# A nanobody against TnpV, mutation by mutation

The starting design was a 118-residue nanobody set against the helices of TnpV, a transposon-encoded protein from Eubacterium uniforme. All structures and binding effects described here came from prediction, and none was measured.

Target sequence: MGQVGKYGLLWLNYMKENHKERYRLLWRIGRLYKVACQVHEEAWEMLDEIMEKRLAKHLPEDPSSTMKMWRLREEAKQIGEEMVLRDVVYRSR

Starting nanobody: EVQLVESGGGLVQPGGSLRLSCAASDYISSILAMGWYRQAPGKGREFVAAIDIIDFIDYADSVKGRFTISRDNSKNTVYLQMNSLRAEDTAVYYCAAYYNLGYPRLYWGQGTQVTVSS

Computed backbone of the complex, before any changes:
Amino acid sequence: MGQVGKYGLLWLNYMKENHKERYRLLWRIGRLYKVACQVHEEAWEMLDEIMEKRLAKHLPEDPSSTMKMWRLREEAKQIGEEMVLRDVVYRSR
Amino acid sequence: EVQLVESGGGLVQPGGSLRLSCAASDYISSILAMGWYRQAPGKGREFVAAIDIIDFIDYADSVKGRFTISRDNSKNTVYLQMNSLRAEDTAVYYCAAYYNLGYPRLYWGQGTQVTVSS
Repeated sequence: MGQVGKYGLLWLNYMKENHKERYRLLWRIGRLYKVACQVHEEAWEMLDEIMEKRLAKHLPEDPSSTMKMWRLREEAKQIGEEMVLRDVVYRSR
Repeated sequence: EVQLVESGGGLVQPGGSLRLSCAASDYISSILAMGWYRQAPGKGREFVAAIDIIDFIDYADSVKGRFTISRDNSKNTVYLQMNSLRAEDTAVYYCAAYYNLGYPRLYWGQGTQVTVSS
């Protein structure tokens, strides 16, 4: 279990704004920040997997093109973060 | 080394006020929450108030409306303003801080005595 990171903080804010009674319960029983760490770990694992899959699909065509590879990585990151926020971060726990 | 130093305790009459302070000295960027617990003679330690890294504030029902928690701009010091004090508020007040060091962990200060007596 690592530290509370970017996605853990986003999850904390999501819970505070949308599930305040659950936030308070988890806070009171001492589980809140442990769950935030788990959210961050899950979010990064999912993002890494999405990035790896999308870049692997496009790598053989033009791996030497710096500009095209940068665009592919940026697109994969944007799509991956949207999926991670929807499926991992913006959820009650 | 994590250090939490409380101050501001003392003797006060019913209806009076006191302000407690707690300063953290190390690993301040790792603090997830800070707050106060209290322990009366012969009783268990009970939650009083806390404020966390995203400004969530919580109070025990017994102190709501009478106590106010706040913190300074540097976020290394928290204050507990205690108004309308009652005899049942008599206790040792402990500062607590929840640090994100490897895994989230709670640390305690040494305590400061608050006595509410005629």

Residues were numbered sequentially along each chain, without an antibody numbering scheme. CDR2 made most of the contacts, lying across the target's Leu9, Leu12, Asn13, Lys16, Tyr23, Arg24, Trp27 and Arg28. The nanobody's framework Phe47 also leaned on target Trp27, while CDR1 and CDR3 met at target Tyr33. Each mutant was built from the best design so far, called the parent, and compared with it.

## CDR2 and the helical face

The first mutant was D52R/I53L. Asp52 had hydrogen-bonded to the target's Tyr23 and Tyr33, and Ile53 had rested on target Leu9. Computed binding fell sharply, and no reliable pose emerged. Arginine probably could not replace a short hydrogen-bond acceptor between two tyrosines, although Leu53 may have contributed.

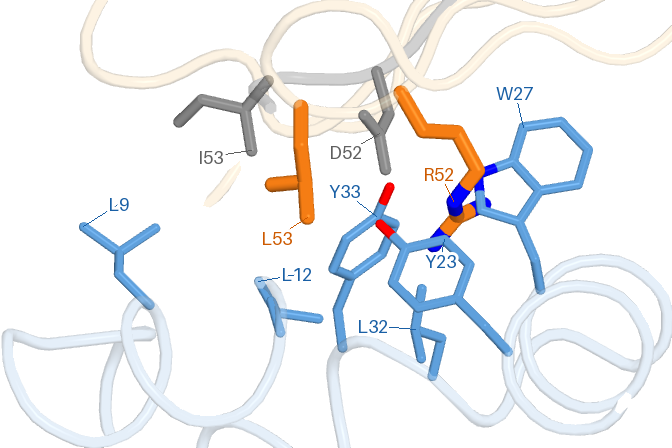
D52R/I53L laid onto the parent's pose near target Leu9, Tyr23 and Tyr33, with old side chains gray, new ones orange and target residues blue. These views use one predicted model apiece and draw its polar contacts as dashes; the discussion ignores those that don't recur across predictions.

F56I replaced a ring that lay against the target's Tyr23, Arg24 and Trp27. The mutant underperformed badly in silico and could not be placed with confidence. Isoleucine kept the hydrophobic character, so the site likely needed the breadth and flatness of an aromatic ring.

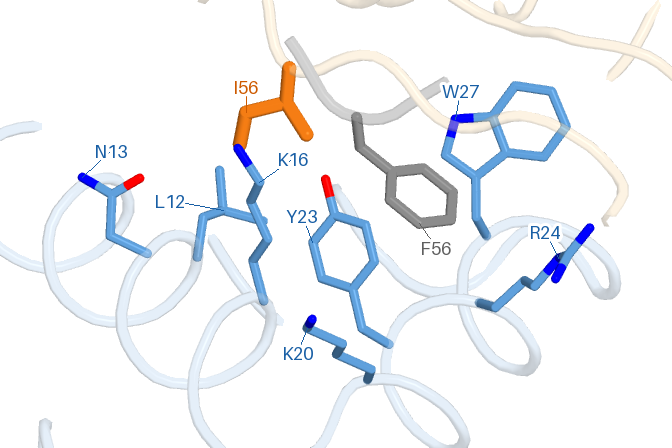
F56I beside target Tyr23, Arg24 and Trp27.

In A50M/N100L, Ala50 had sat against target Trp27, while Asn100 in CDR3 had only grazed target Gly2, Gln3 and Cys37. Predicted affinity increased, and this mutant became the parent. Met50 kept the Trp27 contact and Leu100 settled against target Gln3, though the nanobody's Pro104 lost touch with target Met1. Either new side chain could have buried more nonpolar surface, and their effects were not separated.

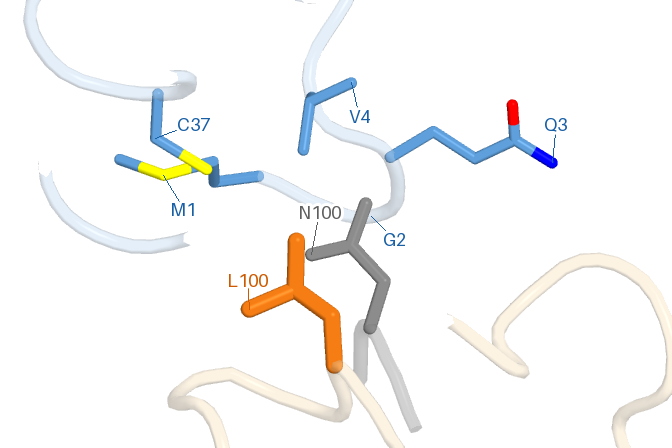
N100L near target Gly2, Gln3 and Cys37.

I54G/D58R came next. Ile54 had touched the target's Leu12, Asn13, Lys16 and Tyr23, with a backbone hydrogen bond to Lys16, and Asp58 had formed salt bridges with target Arg24 and Arg28. The modelled interaction got much weaker, leaving no dependable pose. Glycine removed a packing side chain and arginine put a positive charge beside two others, so either could have been responsible.

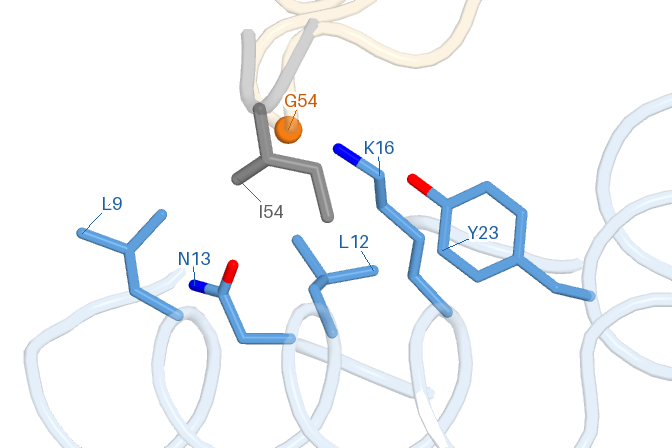
I54G laid onto the parent's pose among target Leu12, Asn13, Lys16 and Tyr23.

## Position 58 and the target's arginines

D58E lengthened by one carbon the acid that paired with target Arg24 and Arg28. Computed binding went down. Glu58 retained both salt bridges and also reached target Trp27, but the nanobody's Phe47 lost a contact that it made with Arg28 in the parent. The longer side chain may have shifted that arginine, suggesting that geometry mattered along with charge.

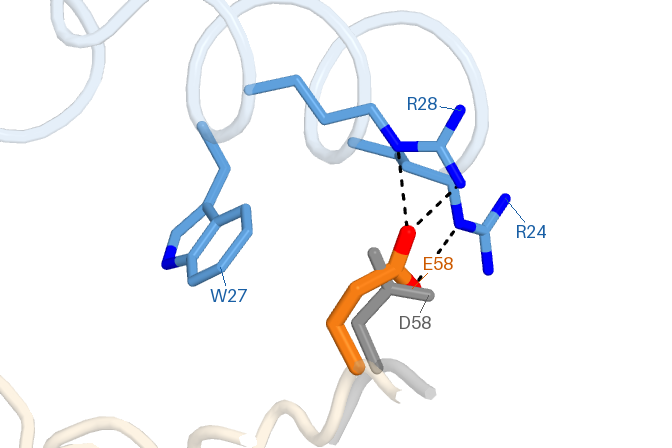
D58E with target Arg24, Trp27 and Arg28.

D58Y swapped the same bridging aspartate for a neutral ring. This time predicted affinity decreased steeply. Tyr58 lay against target Trp27, but both salt bridges disappeared, as did the contact between Phe47 and target Arg28. Aromatic packing was apparently a poor substitute for charge pairing.

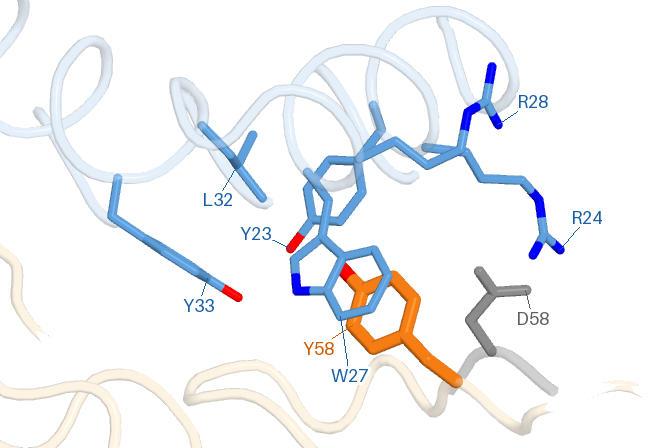
D58Y with target Arg24, Trp27 and Arg28.

## CDR1, the target's N-terminus and Tyr33

S29D changed a serine that, in the parent, made a backbone hydrogen bond with target Gln3. Computed binding held roughly steady, and the parent was kept. Asp29 merely brushed target Met1 and Gln3, and the hydrogen bond was gone, so that bond had probably been worth little.

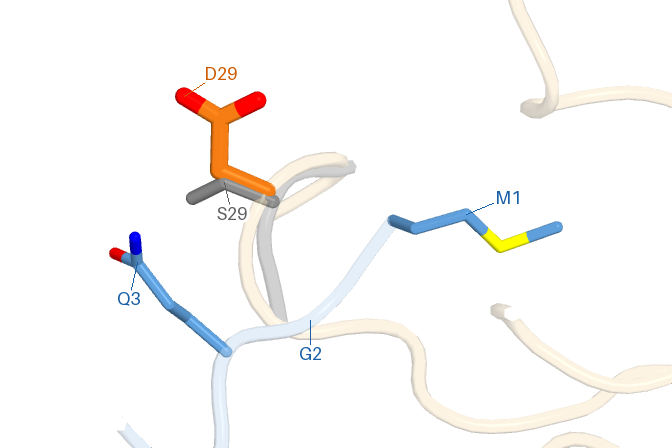
S29D near target Met1, Gly2 and Gln3.

L32I altered the nanobody's Leu32, which packed against target Tyr33. The mutant underperformed in silico. Ile32 still touched the same tyrosine, so the contacts did not explain the loss. Branching closer to the backbone may have made for a poorer fit.

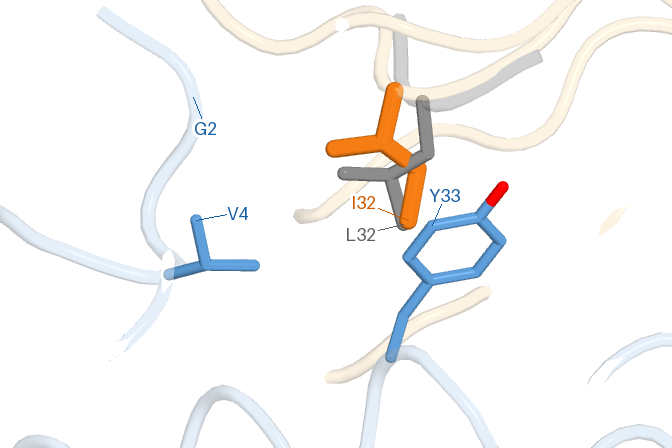
L32I near target Val4 and Tyr33.

## CDR2 and the cluster around Tyr33

I54V removed one carbon from the side chain that met target Leu12, Asn13, Lys16 and Tyr23. The modelled interaction got stronger, and the mutation was carried forward. Val54 kept the packing on Leu12 and Asn13 and the backbone hydrogen bond to Lys16, with less side-chain contact elsewhere. A smaller branched residue perhaps let the loop sit more comfortably against the helix.

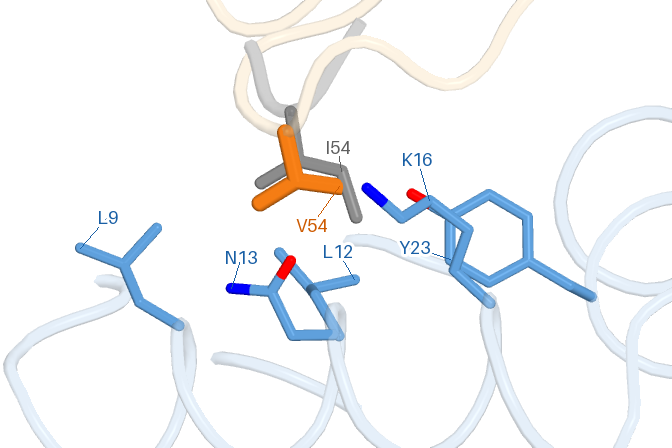
I54V among target Leu12, Asn13, Lys16 and Tyr23.

D58E/Y98L combined a change to the aspartate bridging target Arg24 and Arg28 with one to Tyr98, which lay on target Tyr33. Predicted affinity was about the same, so neither mutation was adopted. Glu58 touched Arg24 and Trp27 but formed a salt bridge only with Arg24, while Leu98 stayed on Tyr33. Since D58E alone had been unfavorable, Leu98 may have compensated, although the parent had changed in between.

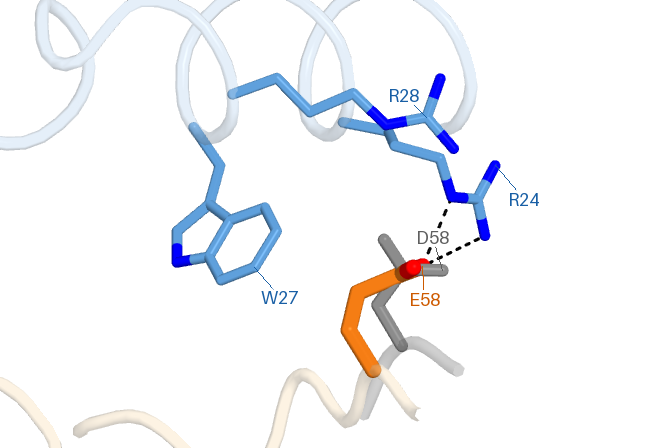
D58E with target Arg24, Trp27 and Arg28.

D52E extended the aspartate that hydrogen-bonded to target Tyr23 and Tyr33 and also packed against the latter. Computed binding dropped a long way, and the model offered no trustworthy pose. With the charge unchanged, the likely problem was reach: the two hydroxyls seemed to need the carboxylate at aspartate's distance from the backbone.

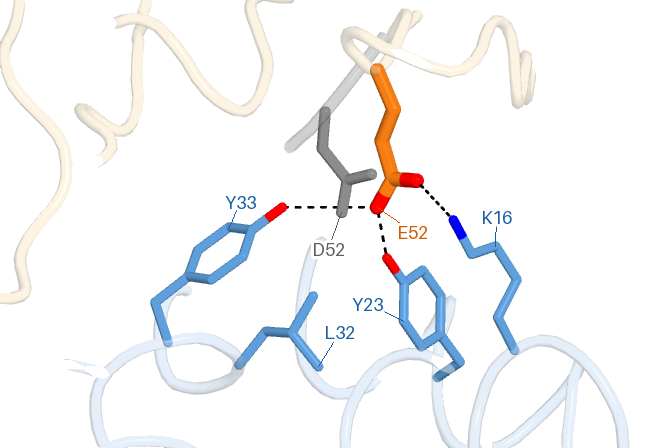
D52E near target Tyr23 and Tyr33.

In L32Y/M50P, the nanobody's Leu32 had touched target Tyr33, and Met50 had touched target Trp27. The modelled interaction weakened. Both contacts survived, Tyr32 added target Val4, and Ile53 gained target Leu12. However, Phe56 lost its contact with target Lys20, and Leu100 its contact with target Gln3. The bulkier ring may have shifted the binder, or proline may have strained the strand leading into CDR2.

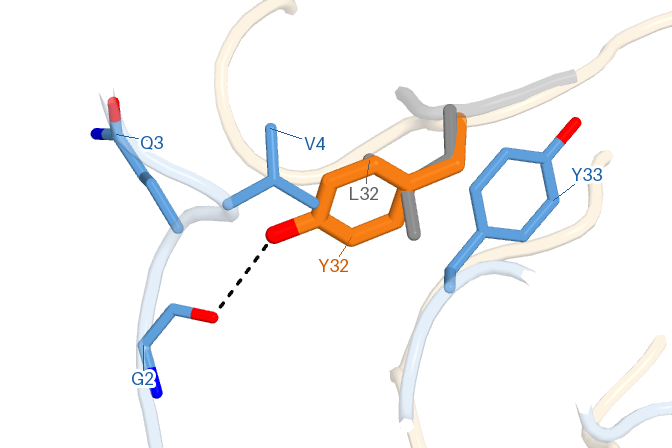
L32Y near target Val4 and Tyr33.

## CDR3 and the aromatic contacts

Y99L/L106R changed two CDR3 residues that had no persistent contact with the target. The mutant performed much like the parent in silico and was not retained. Neither new side chain engaged the target, which probably explained the indifference.

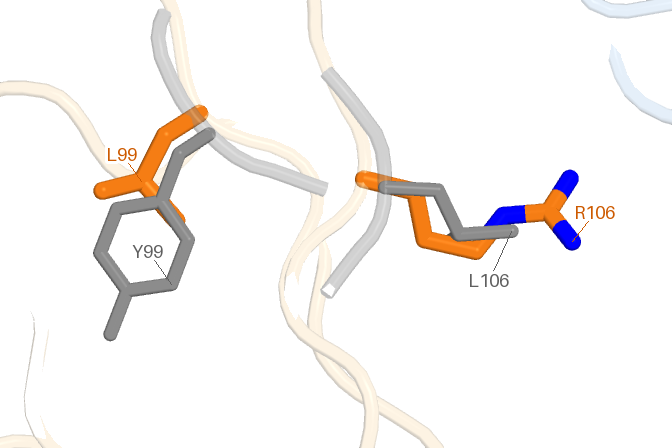
Y99L/L106R, with no target residue near enough to be drawn.

L32F/F56E replaced the leucine on target Tyr33 and the phenylalanine that, in this parent, lay against target Lys16, Lys20, Tyr23 and Arg24. Predicted affinity decreased greatly, and the pose became uncertain. Glutamate might seem suited to such basic neighbors, but lysine and arginine also offer long aliphatic stems for a ring to pack against. Losing the ring was a plausible cause, as with F56I, though Phe32 could have shared the blame.

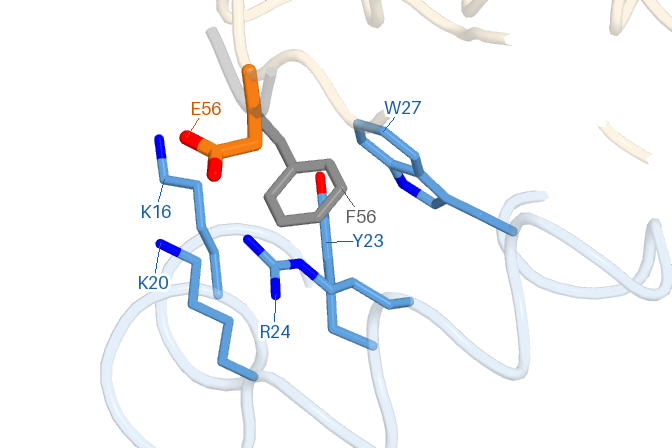
F56E beside target Lys16, Lys20, Tyr23 and Arg24.

Y98L/P104I changed Tyr98, on target Tyr33, together with Pro104, which by then touched target Tyr33 and Lys34. Computed binding went up, making this the new parent. Leu98 and Ile104 kept the same partners, and Ile53 picked up target Leu12. The two aliphatic side chains may have fitted around the tyrosine more closely, but neither was tested alone.

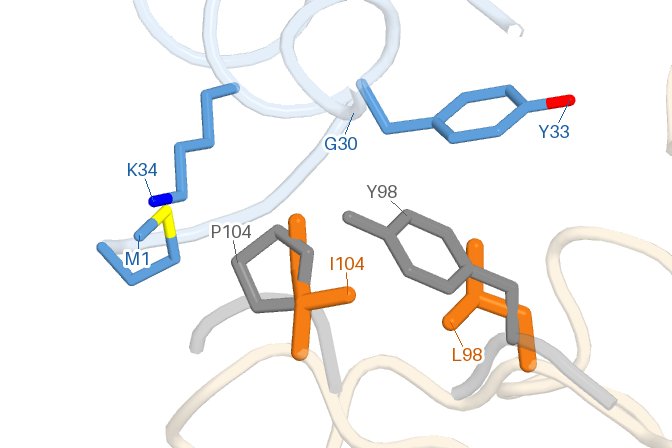
Y98L/P104I near target Tyr33 and Lys34.

V54H/F56W enlarged two CDR2 residues. Val54 had touched target Leu12, Asn13 and, in this parent, Tyr23, with its backbone bonded to Lys16. Phe56 had covered target Lys16, Lys20, Tyr23 and Arg24. The mutant fell far below the parent in silico, with no convincing pose. One or both larger side chains probably crowded the loop against the helices.

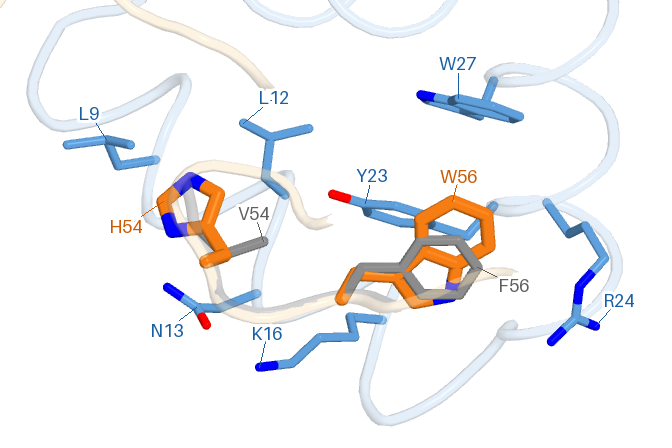
V54H/F56W laid onto the parent's pose near target Leu12, Asn13, Lys16, Tyr23 and Arg24.

## The whole interface

The best design carried A50M/I54V/Y98L/N100L/P104I. It far outperformed the starting nanobody in silico, and its interface was predicted with confidence.

Final nanobody: EVQLVESGGGLVQPGGSLRLSCAASDYISSILAMGWYRQAPGKGREFVAMIDIVDFIDYADSVKGRFTISRDNSKNTVYLQMNSLRAEDTAVYYCAALYLLGYIRLYWGQGTQVTVSS

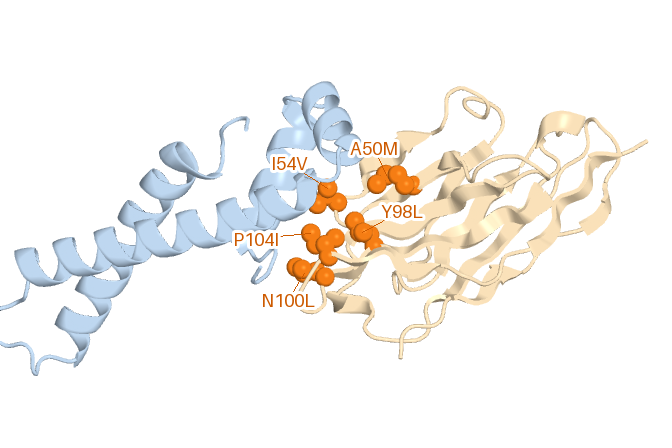
The final complex, with the target pale blue, the nanobody pale orange and the side chains that differ from the start as orange spheres.

The predictions favored a closely fitted CDR2 as the core of the interface. It worked best with Asp52 between the target's Tyr23 and Tyr33, Phe56 against target Tyr23 and the neighboring basic side chains, and Asp58 paired with target Arg24 and Arg28. At position 54, compact valine was preferred to isoleucine against target Leu12 and Asn13, with Ile53 alongside on target Leu9 and Leu12.

Around that core, the models favored nonpolar side chains: Leu32, Leu98 and Ile104 on target Tyr33, Phe47 and Met50 on target Trp27, and Leu100 at the target's N-terminus. Support for positions 50, 98, 100 and 104 came only from paired mutations. The changes tried at 29, 99 and 106 made little computed difference.

The predictions argued against lengthening Asp52, removing the charge at 58, giving up the ring at 56 or putting isoleucine at 32. With less certainty, because the mutations came in pairs, they also discouraged glycine at 54, proline at 50 and bulkier rings at 32, 54 and 56.